Antibody Fv variants against the RimO TRAM domain

The target was the TRAM domain of ribosomal protein uS12 methylthiotransferase RimO from Flavobacterium psychrophilum.

Target sequence: QEKLGQTFRCIIDRKEGGHFVGRTEFDSPDVDNEVLIDATKHYVKTGEFVNIKIIEATEFDLYGEPA

Starting Fv, with heavy chain (HC) and light chain (LC) each numbered sequentially: VH: EVQLVQSGAEVKKPGSSVKVSCKASGYTFTTYAISWVRQAPGQGLEWMGEILPEDGTAYYAQKFQGRVTITADESTSTAYMELSSLRSEDTAVYYCARVVNSYIEIDYWGQGTLVTVSS VL: NFMLTQPHSVSESPGKTVTISCTRSSGSIGRSFVQWYQQRPGSAPTTVIYRNNKRPSGVPDRFSGSIDSSSNSASLTISGLKTEDEADYYCQSSDRSLKIYVFGGGTKLTVL

In silico complex, binder last:
Amino acid sequence: QEKLGQTFRCIIDRKEGGHFVGRTEFDSPDVDNEVLIDATKHYVKTGEFVNIKIIEATEFDLYGEPA
Amino acid sequence: EVQLVQSGAEVKKPGSSVKVSCKASGYTFTTYAISWVRQAPGQGLEWMGEILPEDGTAYYAQKFQGRVTITADESTSTAYMELSSLRSEDTAVYYCARVVNSYIEIDYWGQGTLVTVSS
Amino acid sequence: NFMLTQPHSVSESPGKTVTISCTRSSGSIGRSFVQWYQQRPGSAPTTVIYRNNKRPSGVPDRFSGSIDSSSNSASLTISGLKTEDEADYYCQSSDRSLKIYVFGGGTKLTVL
Repeated sequence: QEKLGQTFRCIIDRKEGGHFVGRTEFDSPDVDNEVLIDATKHYVKTGEFVNIKIIEATEFDLYGEPA
Repeated sequence: EVQLVQSGAEVKKPGSSVKVSCKASGYTFTTYAISWVRQAPGQGLEWMGEILPEDGTAYYAQKFQGRVTITADESTSTAYMELSSLRSEDTAVYYCARVVNSYIEIDYWGQGTLVTVSS
Repeated sequence: NFMLTQPHSVSESPGKTVTISCTRSSGSIGRSFVQWYQQRPGSAPTTVIYRNNKRPSGVPDRFSGSIDSSSNSASLTISGLKTEDEADYYCQSSDRSLKIYVFGGGTKLTVL
């Protein structure tokens, strides 16, 4: 919640279920929230860092778009 | 002016198959997923599966796995749902629906296609 | 998997306010967004609320949605009821990891 509206440098780990899935450069995918980017509206390259603005959140997931 | 226009009503015998079409217009077909949802008479909504037209990947509800095939034809902007080995309990209105974010929200629904399964 | 439970029916007089509940059976209601659909007899559903509390263009502001973590439920609230609001209402949520959508059983709203 505190991350809404902020932009983070994220690494994109994979594409899954209509989303690209990543994490901030300091987070662990096992422990921290995943960052989801809508793959039907955006393209980001897996394995590379991308700046992502967080636009919404659920209990376990952050949703963002390329900044 | 987003529209999802489905094929007409069908009457089928048990054991046969049905293929319902869903023609999309008013948007770029490959940028949104299409889900299929059915509704038996007097009953609620039941999700069947979803296709991601960009790469043709489809996902199915476990109840329908093995009987349902969902496909998309980019050249005609049309999604298809085929249900095989029909039974009387498959009598329902079948809807296609446009998905904004997979596993989040639907924003437009087709008009529905009544499939009646009777001998 | 989880279920979403709605009351079978609710009724209220024109001009009044009604609230329809949608209770999640397992896991937190906050794990996924909740949508609400209106379906009039003989018609396809239409979205009235998405992502918990947002209204699509054209949906009057008398429709509102909320989440309550203490009761593990979502609610659709319709104020200033009109006879045209008489319809079935379905909540819907999902599970991204299981790749499923879940609909509530539906609530018939009668406007007396």

All structures and binding outcomes here were computed, and none was checked by experiment.

The first candidate carried HC E54V in CDR-H2, where the glutamate had only grazed target A39. Its predicted binding was stronger than that of the starting design, and it became the incumbent. The valine lay lightly against target A39 and T40. Nearby, HC L52 gained packing on target T40, HC T31 a backbone hydrogen bond to target K41, and HC Y59 a hydrogen bond to the backbone of target G17. A smaller, uncharged side chain may have let these neighbours settle closer.

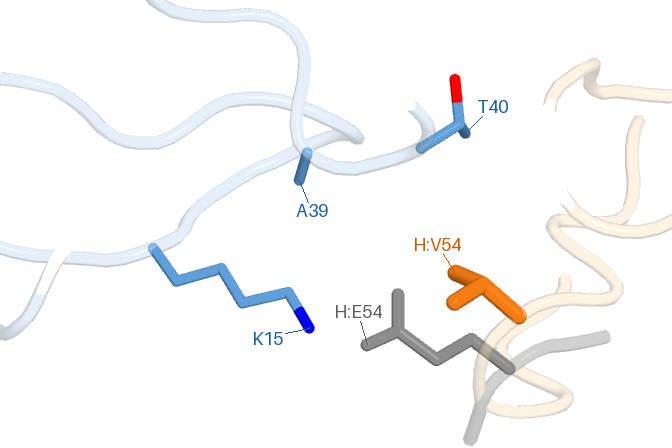
HC E54V beside target K15, A39 and T40, with the old side chain in gray, the new one in orange and target residues in blue. Dashes in these pictures mark polar contacts in a single prediction; the description keeps to bonds found in a majority of the models.

LC R96M changed a CDR-L3 arginine that formed salt bridges with target E34 and D61, packed against L36 and sat near the like-charged R14. With this change, predicted binding went down sharply. No reliable pose emerged. Methionine kept a long, flexible chain but had no charge, which suggested that the salt bridges outweighed any repulsion from target R14.

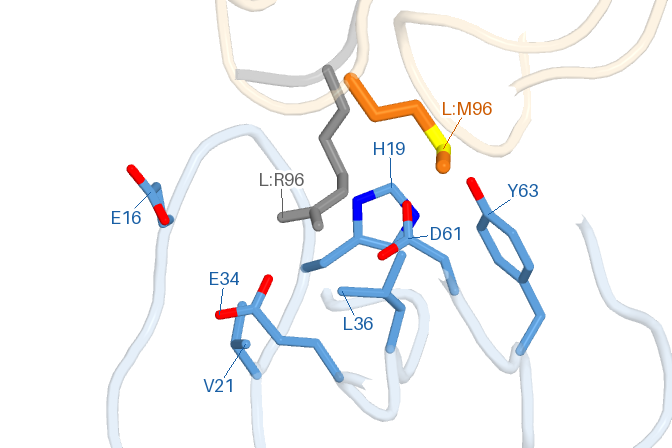
LC R96M laid onto the incumbent's pose, with target E16, H19, V21, E34, L36, D61 and Y63.

LC R96Y put an aromatic ring in place of the same arginine, the partner of target E34 and D61. With it in place, the binder was predicted to underperform the incumbent by a wide margin. The complex could not be modelled with confidence. Tyrosine offered packing surface and a hydroxyl, but presumably neither could replace a positive charge among acidic residues.

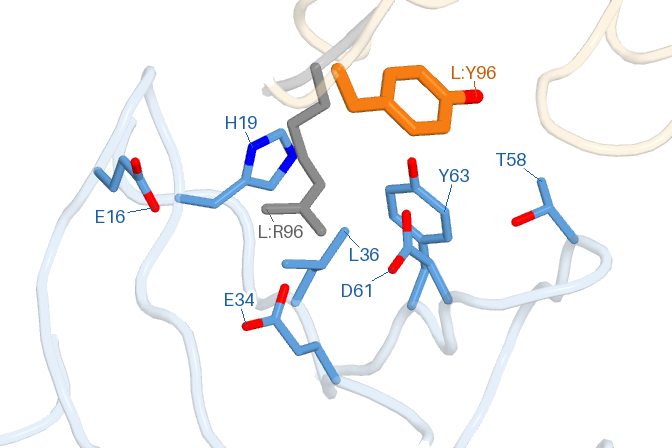
LC R96Y laid onto the incumbent's pose, with target E16, H19, E34, L36, T58, D61 and Y63.

HC N101R replaced a CDR-H3 asparagine that hydrogen-bonded to target H19. This candidate was predicted to bind far less tightly than the incumbent. Its position on the target was uncertain, so no new contacts could be assigned. The long, charged arginine may have been hard to fit where the compact amide had been.

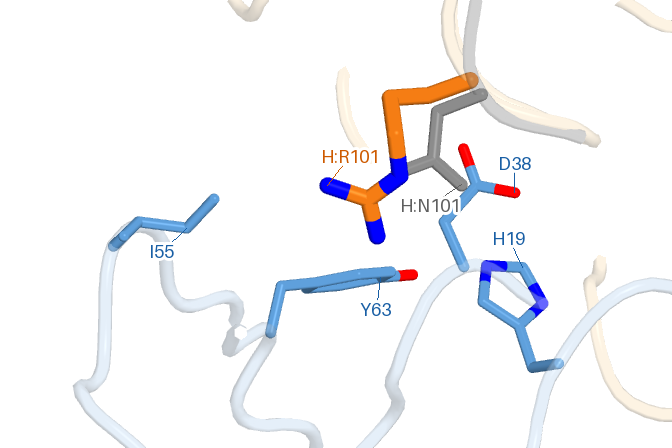
HC N101R overlaid on the incumbent's pose, with target H19, D38, I55 and Y63.

LC S32Y enlarged a CDR-L1 serine that had only brushed target T58. Once the change was made, the modelled binder held the target more loosely. The tyrosine made just a glancing contact with target Y63. LC R31 gained a salt bridge to target D61, but HC T31 lost its backbone hydrogen bond to target T40 and HC L52 its packing on G18. The ring may have shifted the Fv while adding little of its own.

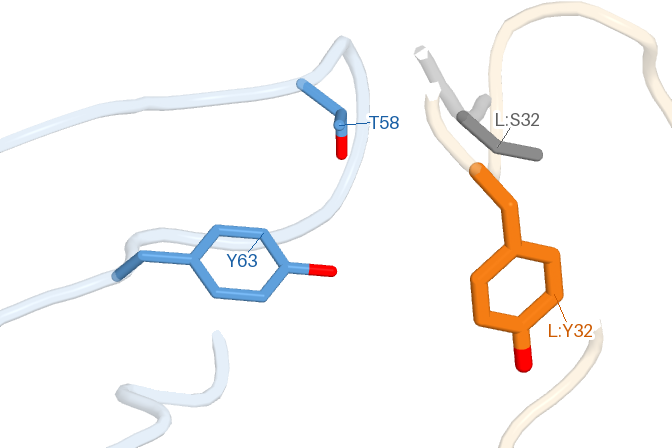
LC S32Y with target T58 and Y63.

HC N101P exchanged the asparagine bonded to target H19 for proline. The predicted interface bound about as well as before, and the incumbent stayed. The proline reached target H19 through a backbone hydrogen bond and packed against T40, while HC S102 gained hydrogen bonds to target H19 and D38. Contacts lost at HC L52 and Y59 may have offset these gains. The position apparently had room for a compact, rigid residue.

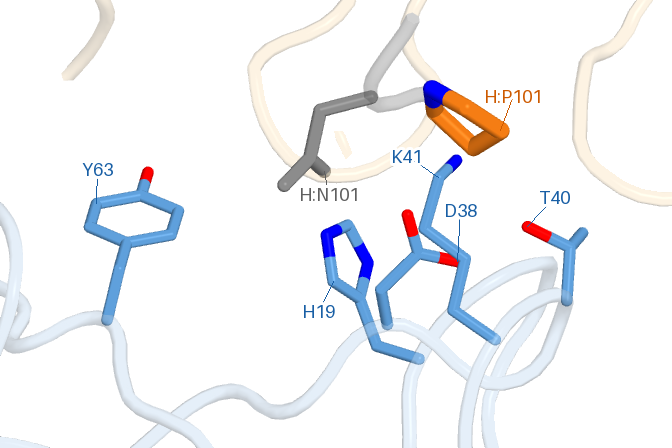
HC N101P with target H19, D38, T40, K41 and Y63.

LC R51K altered a CDR-L2 arginine that packed against target E56 and formed a salt bridge with it. Computed binding was about as strong as in the incumbent, and the change was not kept. Lysine reproduced both interactions, so either positive side chain seemed able to serve this glutamate.

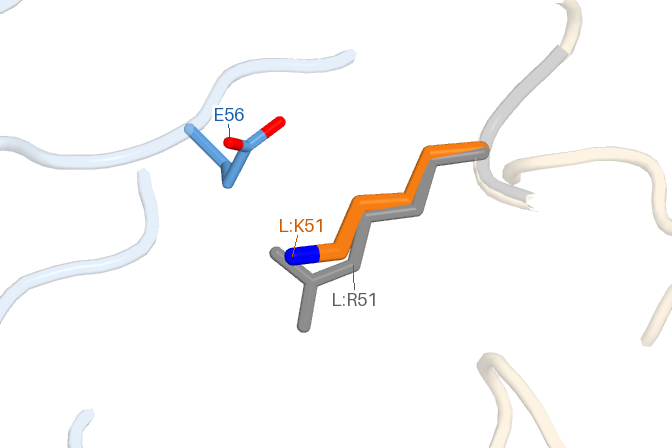
LC R51K with target E56.

LC R96N put a short amide where the arginine had paired with target E34 and D61 and rested on L36. Predicted binding fell steeply. There was no dependable pose to inspect. Asparagine could donate hydrogen bonds, but it probably lacked both the reach and the charge that these carboxylates called for.

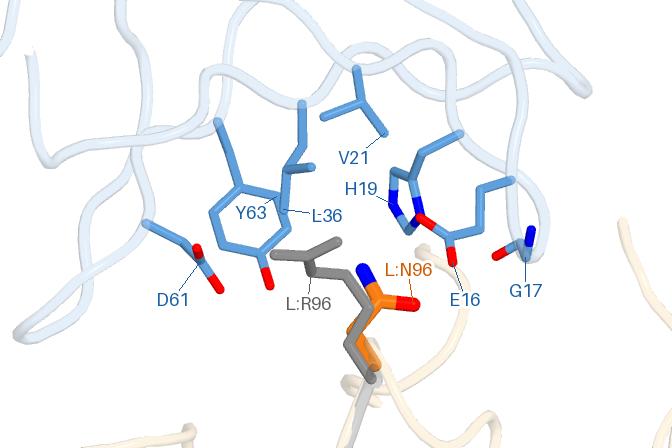
LC R96N laid onto the incumbent's pose, with target E16, G17, H19, V21, L36, D61 and Y63.

LC G30N added a side chain to a CDR-L1 glycine whose backbone hydrogen-bonded to the backbone of target E59. The resulting binder roughly matched the incumbent in predicted binding and did not replace it. The asparagine kept that bond and also packed against target E59. A main-chain interaction could plausibly survive such a swap, and the added packing seemed to be worth little.

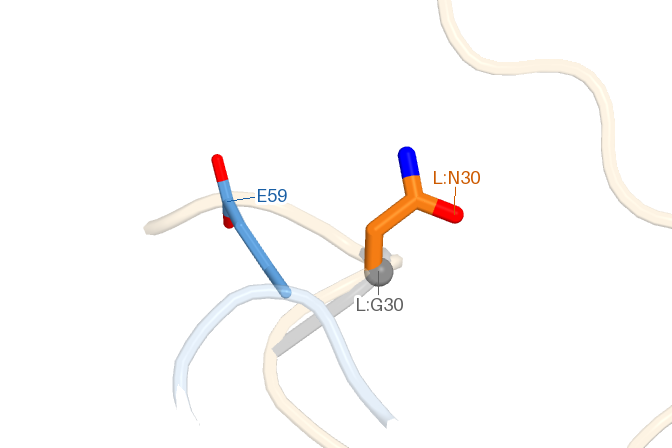
LC G30N with target E59.

LC R96S cut the arginine that engaged target E34, L36 and D61 down to a small polar residue. This candidate was expected to bind much less tightly than the incumbent. It could not be placed reliably on the target. Methionine, tyrosine, asparagine and serine differed widely in size and polarity, so the loss of arginine's charged group was the likeliest common cause.

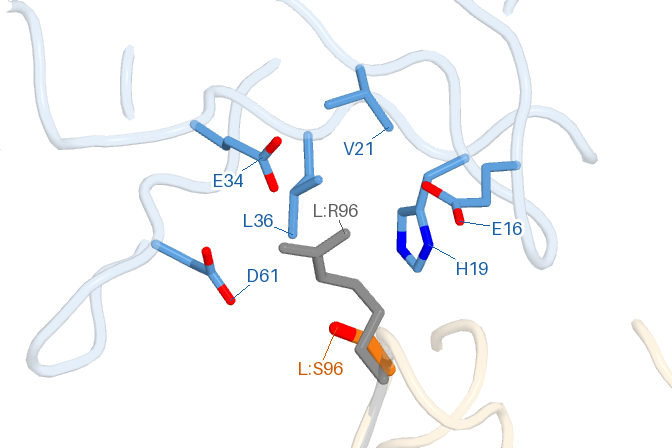
LC R96S overlaid on the incumbent's pose, with target E16, H19, V21, E34, L36 and D61.

HC D55L replaced a CDR-H2 aspartate that formed a salt bridge with target K15. With leucine there, the binder was predicted to hold the target far more loosely. No trustworthy pose was obtained. The likely cost was leaving the target lysine facing a hydrocarbon. Unlike the glutamate originally at HC 54, this acid had a clear charged partner.

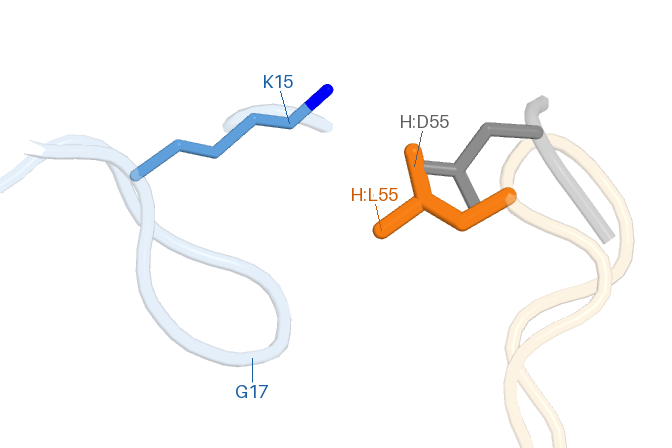
HC D55L with target K15 and G17.

HC S102K lengthened a CDR-H3 serine that lightly touched target G17, G18 and H19. The computed interface bound far worse than the incumbent's. Its geometry was unresolved. The serine lay beside the target's glycine loop, where there may have been too little space for a long side chain, especially one whose charge needed water or a partner.

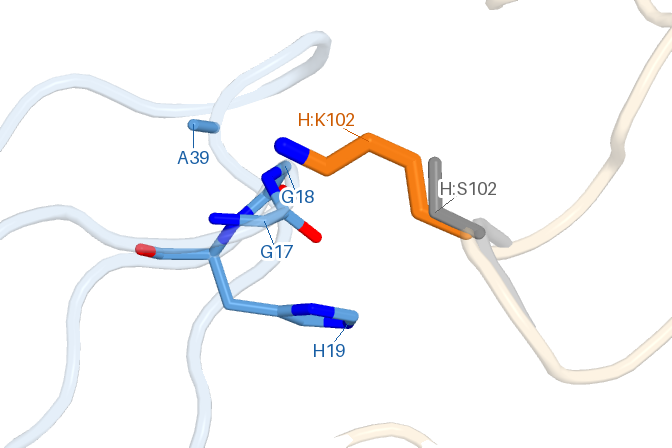
HC S102K laid onto the incumbent's pose, with target G17, G18, H19 and A39.

LC S32G removed the serine side chain that skimmed target T58. Predicted binding was about as strong as in the incumbent, which was retained. Glycine still grazed target T58. Among other shifts, the backbone hydrogen bonds from LC G30 and R31 to target E59 and T58 disappeared, while LC S28 gained packing on target F60 and LC R31 a salt bridge to D61. The serine hydroxyl appeared dispensable, with the loop trading some contacts for others.

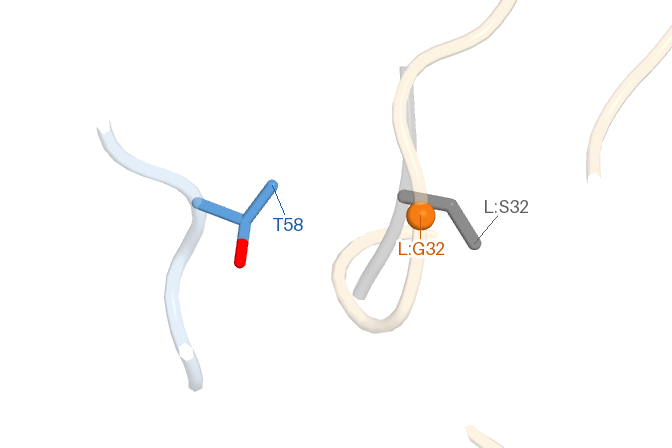
LC S32G with target T58.

LC S32M placed a long nonpolar side chain at the same site, on the fringe of target T58. Predicted binding went down. The pose was too uncertain to give contacts. Taken with tyrosine and glycine, the result suggested that this position preferred a small residue, and that even flexible bulk was unwelcome.

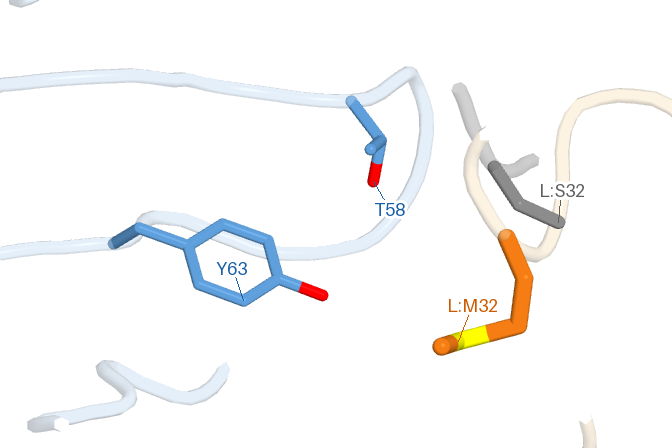
LC S32M with target T58 and Y63.

HC S102L put a branched hydrophobic residue in place of the serine bordering target G17, G18 and H19. With it, the binder underperformed the incumbent in the prediction. Again no firm pose emerged. Both leucine and lysine pointed to crowding, and leucine's smaller penalty may have reflected its shorter length or lack of charge.

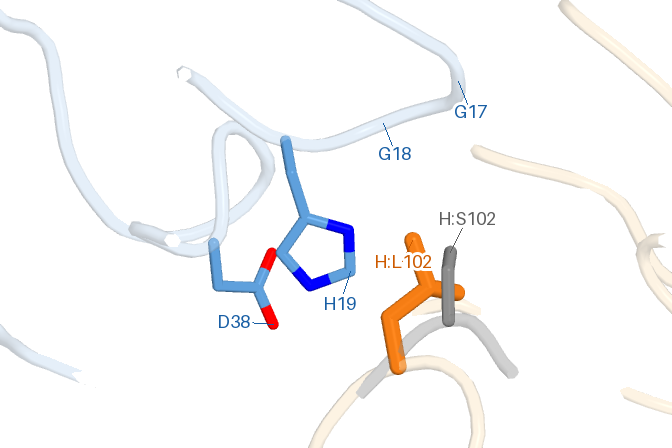
HC S102L with target G17, G18, H19 and D38.

LC K99H changed a CDR-L3 lysine that formed a salt bridge with target E16. This candidate was predicted to bind far more tightly than the incumbent and took its place, carrying HC E54V + LC K99H. The histidine gave up the salt bridge and only brushed target G17 and G18. However, HC N101 gained hydrogen bonds to target D38 and the G18 backbone, along with packing on D38, while HC L52, Y59 and V100 lost contacts. The shorter, largely neutral residue may have let CDR-H3 seat better, although its own contacts did not explain so large a gain.

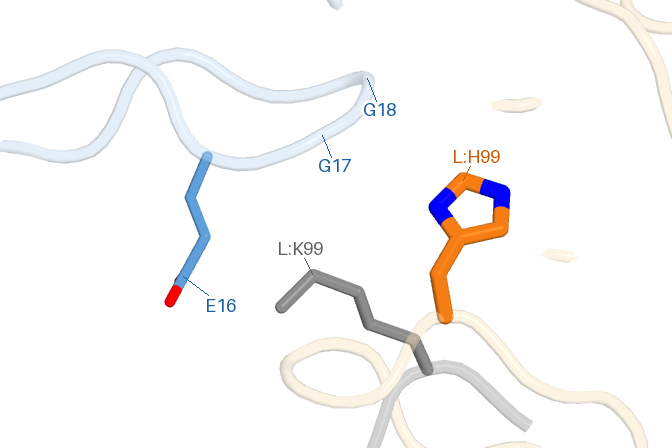
LC K99H with target E16, G17 and G18.

HC I104Y replaced a CDR-H3 isoleucine that, in the new incumbent, made only slight contact with target H19. Once this change was adopted, the binder was predicted to bind more tightly, and the candidate became the incumbent. The tyrosine also scarcely reached target H19. HC S102 gained a hydrogen bond to that histidine and LC F33 gained packing on target A57, while HC Y59 lost its packing on target G17 and LC R31 its salt bridge to D61. The benefit was probably indirect, perhaps through the shape of CDR-H3.

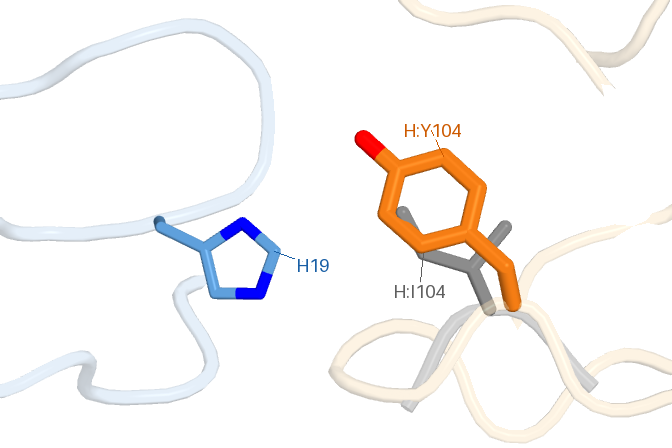
HC I104Y with target H19.

HC Y59L changed a CDR-H2 tyrosine that by then only skirted target G17 and G18. The modelled interface bound far worse, and the incumbent stood. Leucine made no consistent contact with the target, and both the HC S102 hydrogen bond to target H19 and the LC R96 packing on it were lost. The ring may have supported the neighbouring binder loops more than its light contact suggested.

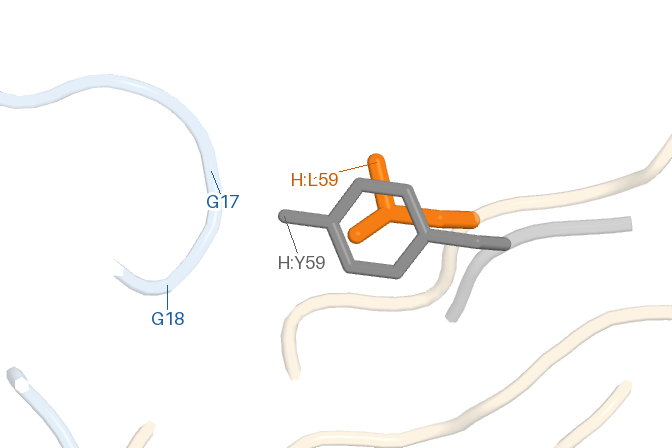
HC Y59L with target G17 and G18.

The best design overall was HC E54V + HC I104Y + LC K99H. It had a confidently modelled interface and was predicted to bind far better than the starting design.

Final sequence: VH: EVQLVQSGAEVKKPGSSVKVSCKASGYTFTTYAISWVRQAPGQGLEWMGEILPVDGTAYYAQKFQGRVTITADESTSTAYMELSSLRSEDTAVYYCARVVNSYYEIDYWGQGTLVTVSS VL: NFMLTQPHSVSESPGKTVTISCTRSSGSIGRSFVQWYQQRPGSAPTTVIYRNNKRPSGVPDRFSGSIDSSSNSASLTISGLKTEDEADYYCQSSDRSLHIYVFGGGTKLTVL

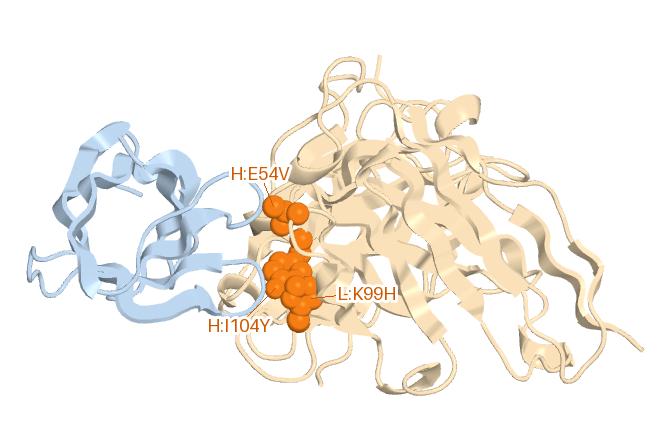
The whole final complex, with the target in pale blue, the binder in pale orange and side chains that differ from the start as orange spheres.

For this target, the predictions favored a binder that answered its exposed charges. Arginine at LC 96 had the strongest support: in the final model it formed salt bridges with target E16, E34 and D61 and packed against H19 and L36. An aspartate at HC 55 met target K15. Positive residues at LC 51 and LC 54 met target E56, with lysine serving about as well as arginine at LC 51.

The predictions also favored compact residues at HC 101 and HC 102, where asparagine and serine between them hydrogen-bonded to target G18, H19 and D38. Valine was preferred to glutamate at HC 54, joining HC T31 and L52 around target T40 and K41. Histidine at LC 99 and tyrosines at HC 59 and HC 104 were favored despite little direct contact. LC F33 and HC Y103 supplied aromatic packing around target E56 and Y63, and LC S28 and R31 lay against target F60, though these binder positions were never varied.

The changes to avoid, according to the predictions, were neutral replacements for LC R96, leucine at HC 55 or HC 59, arginine at HC 101, and bulky side chains at HC 102 or LC 32.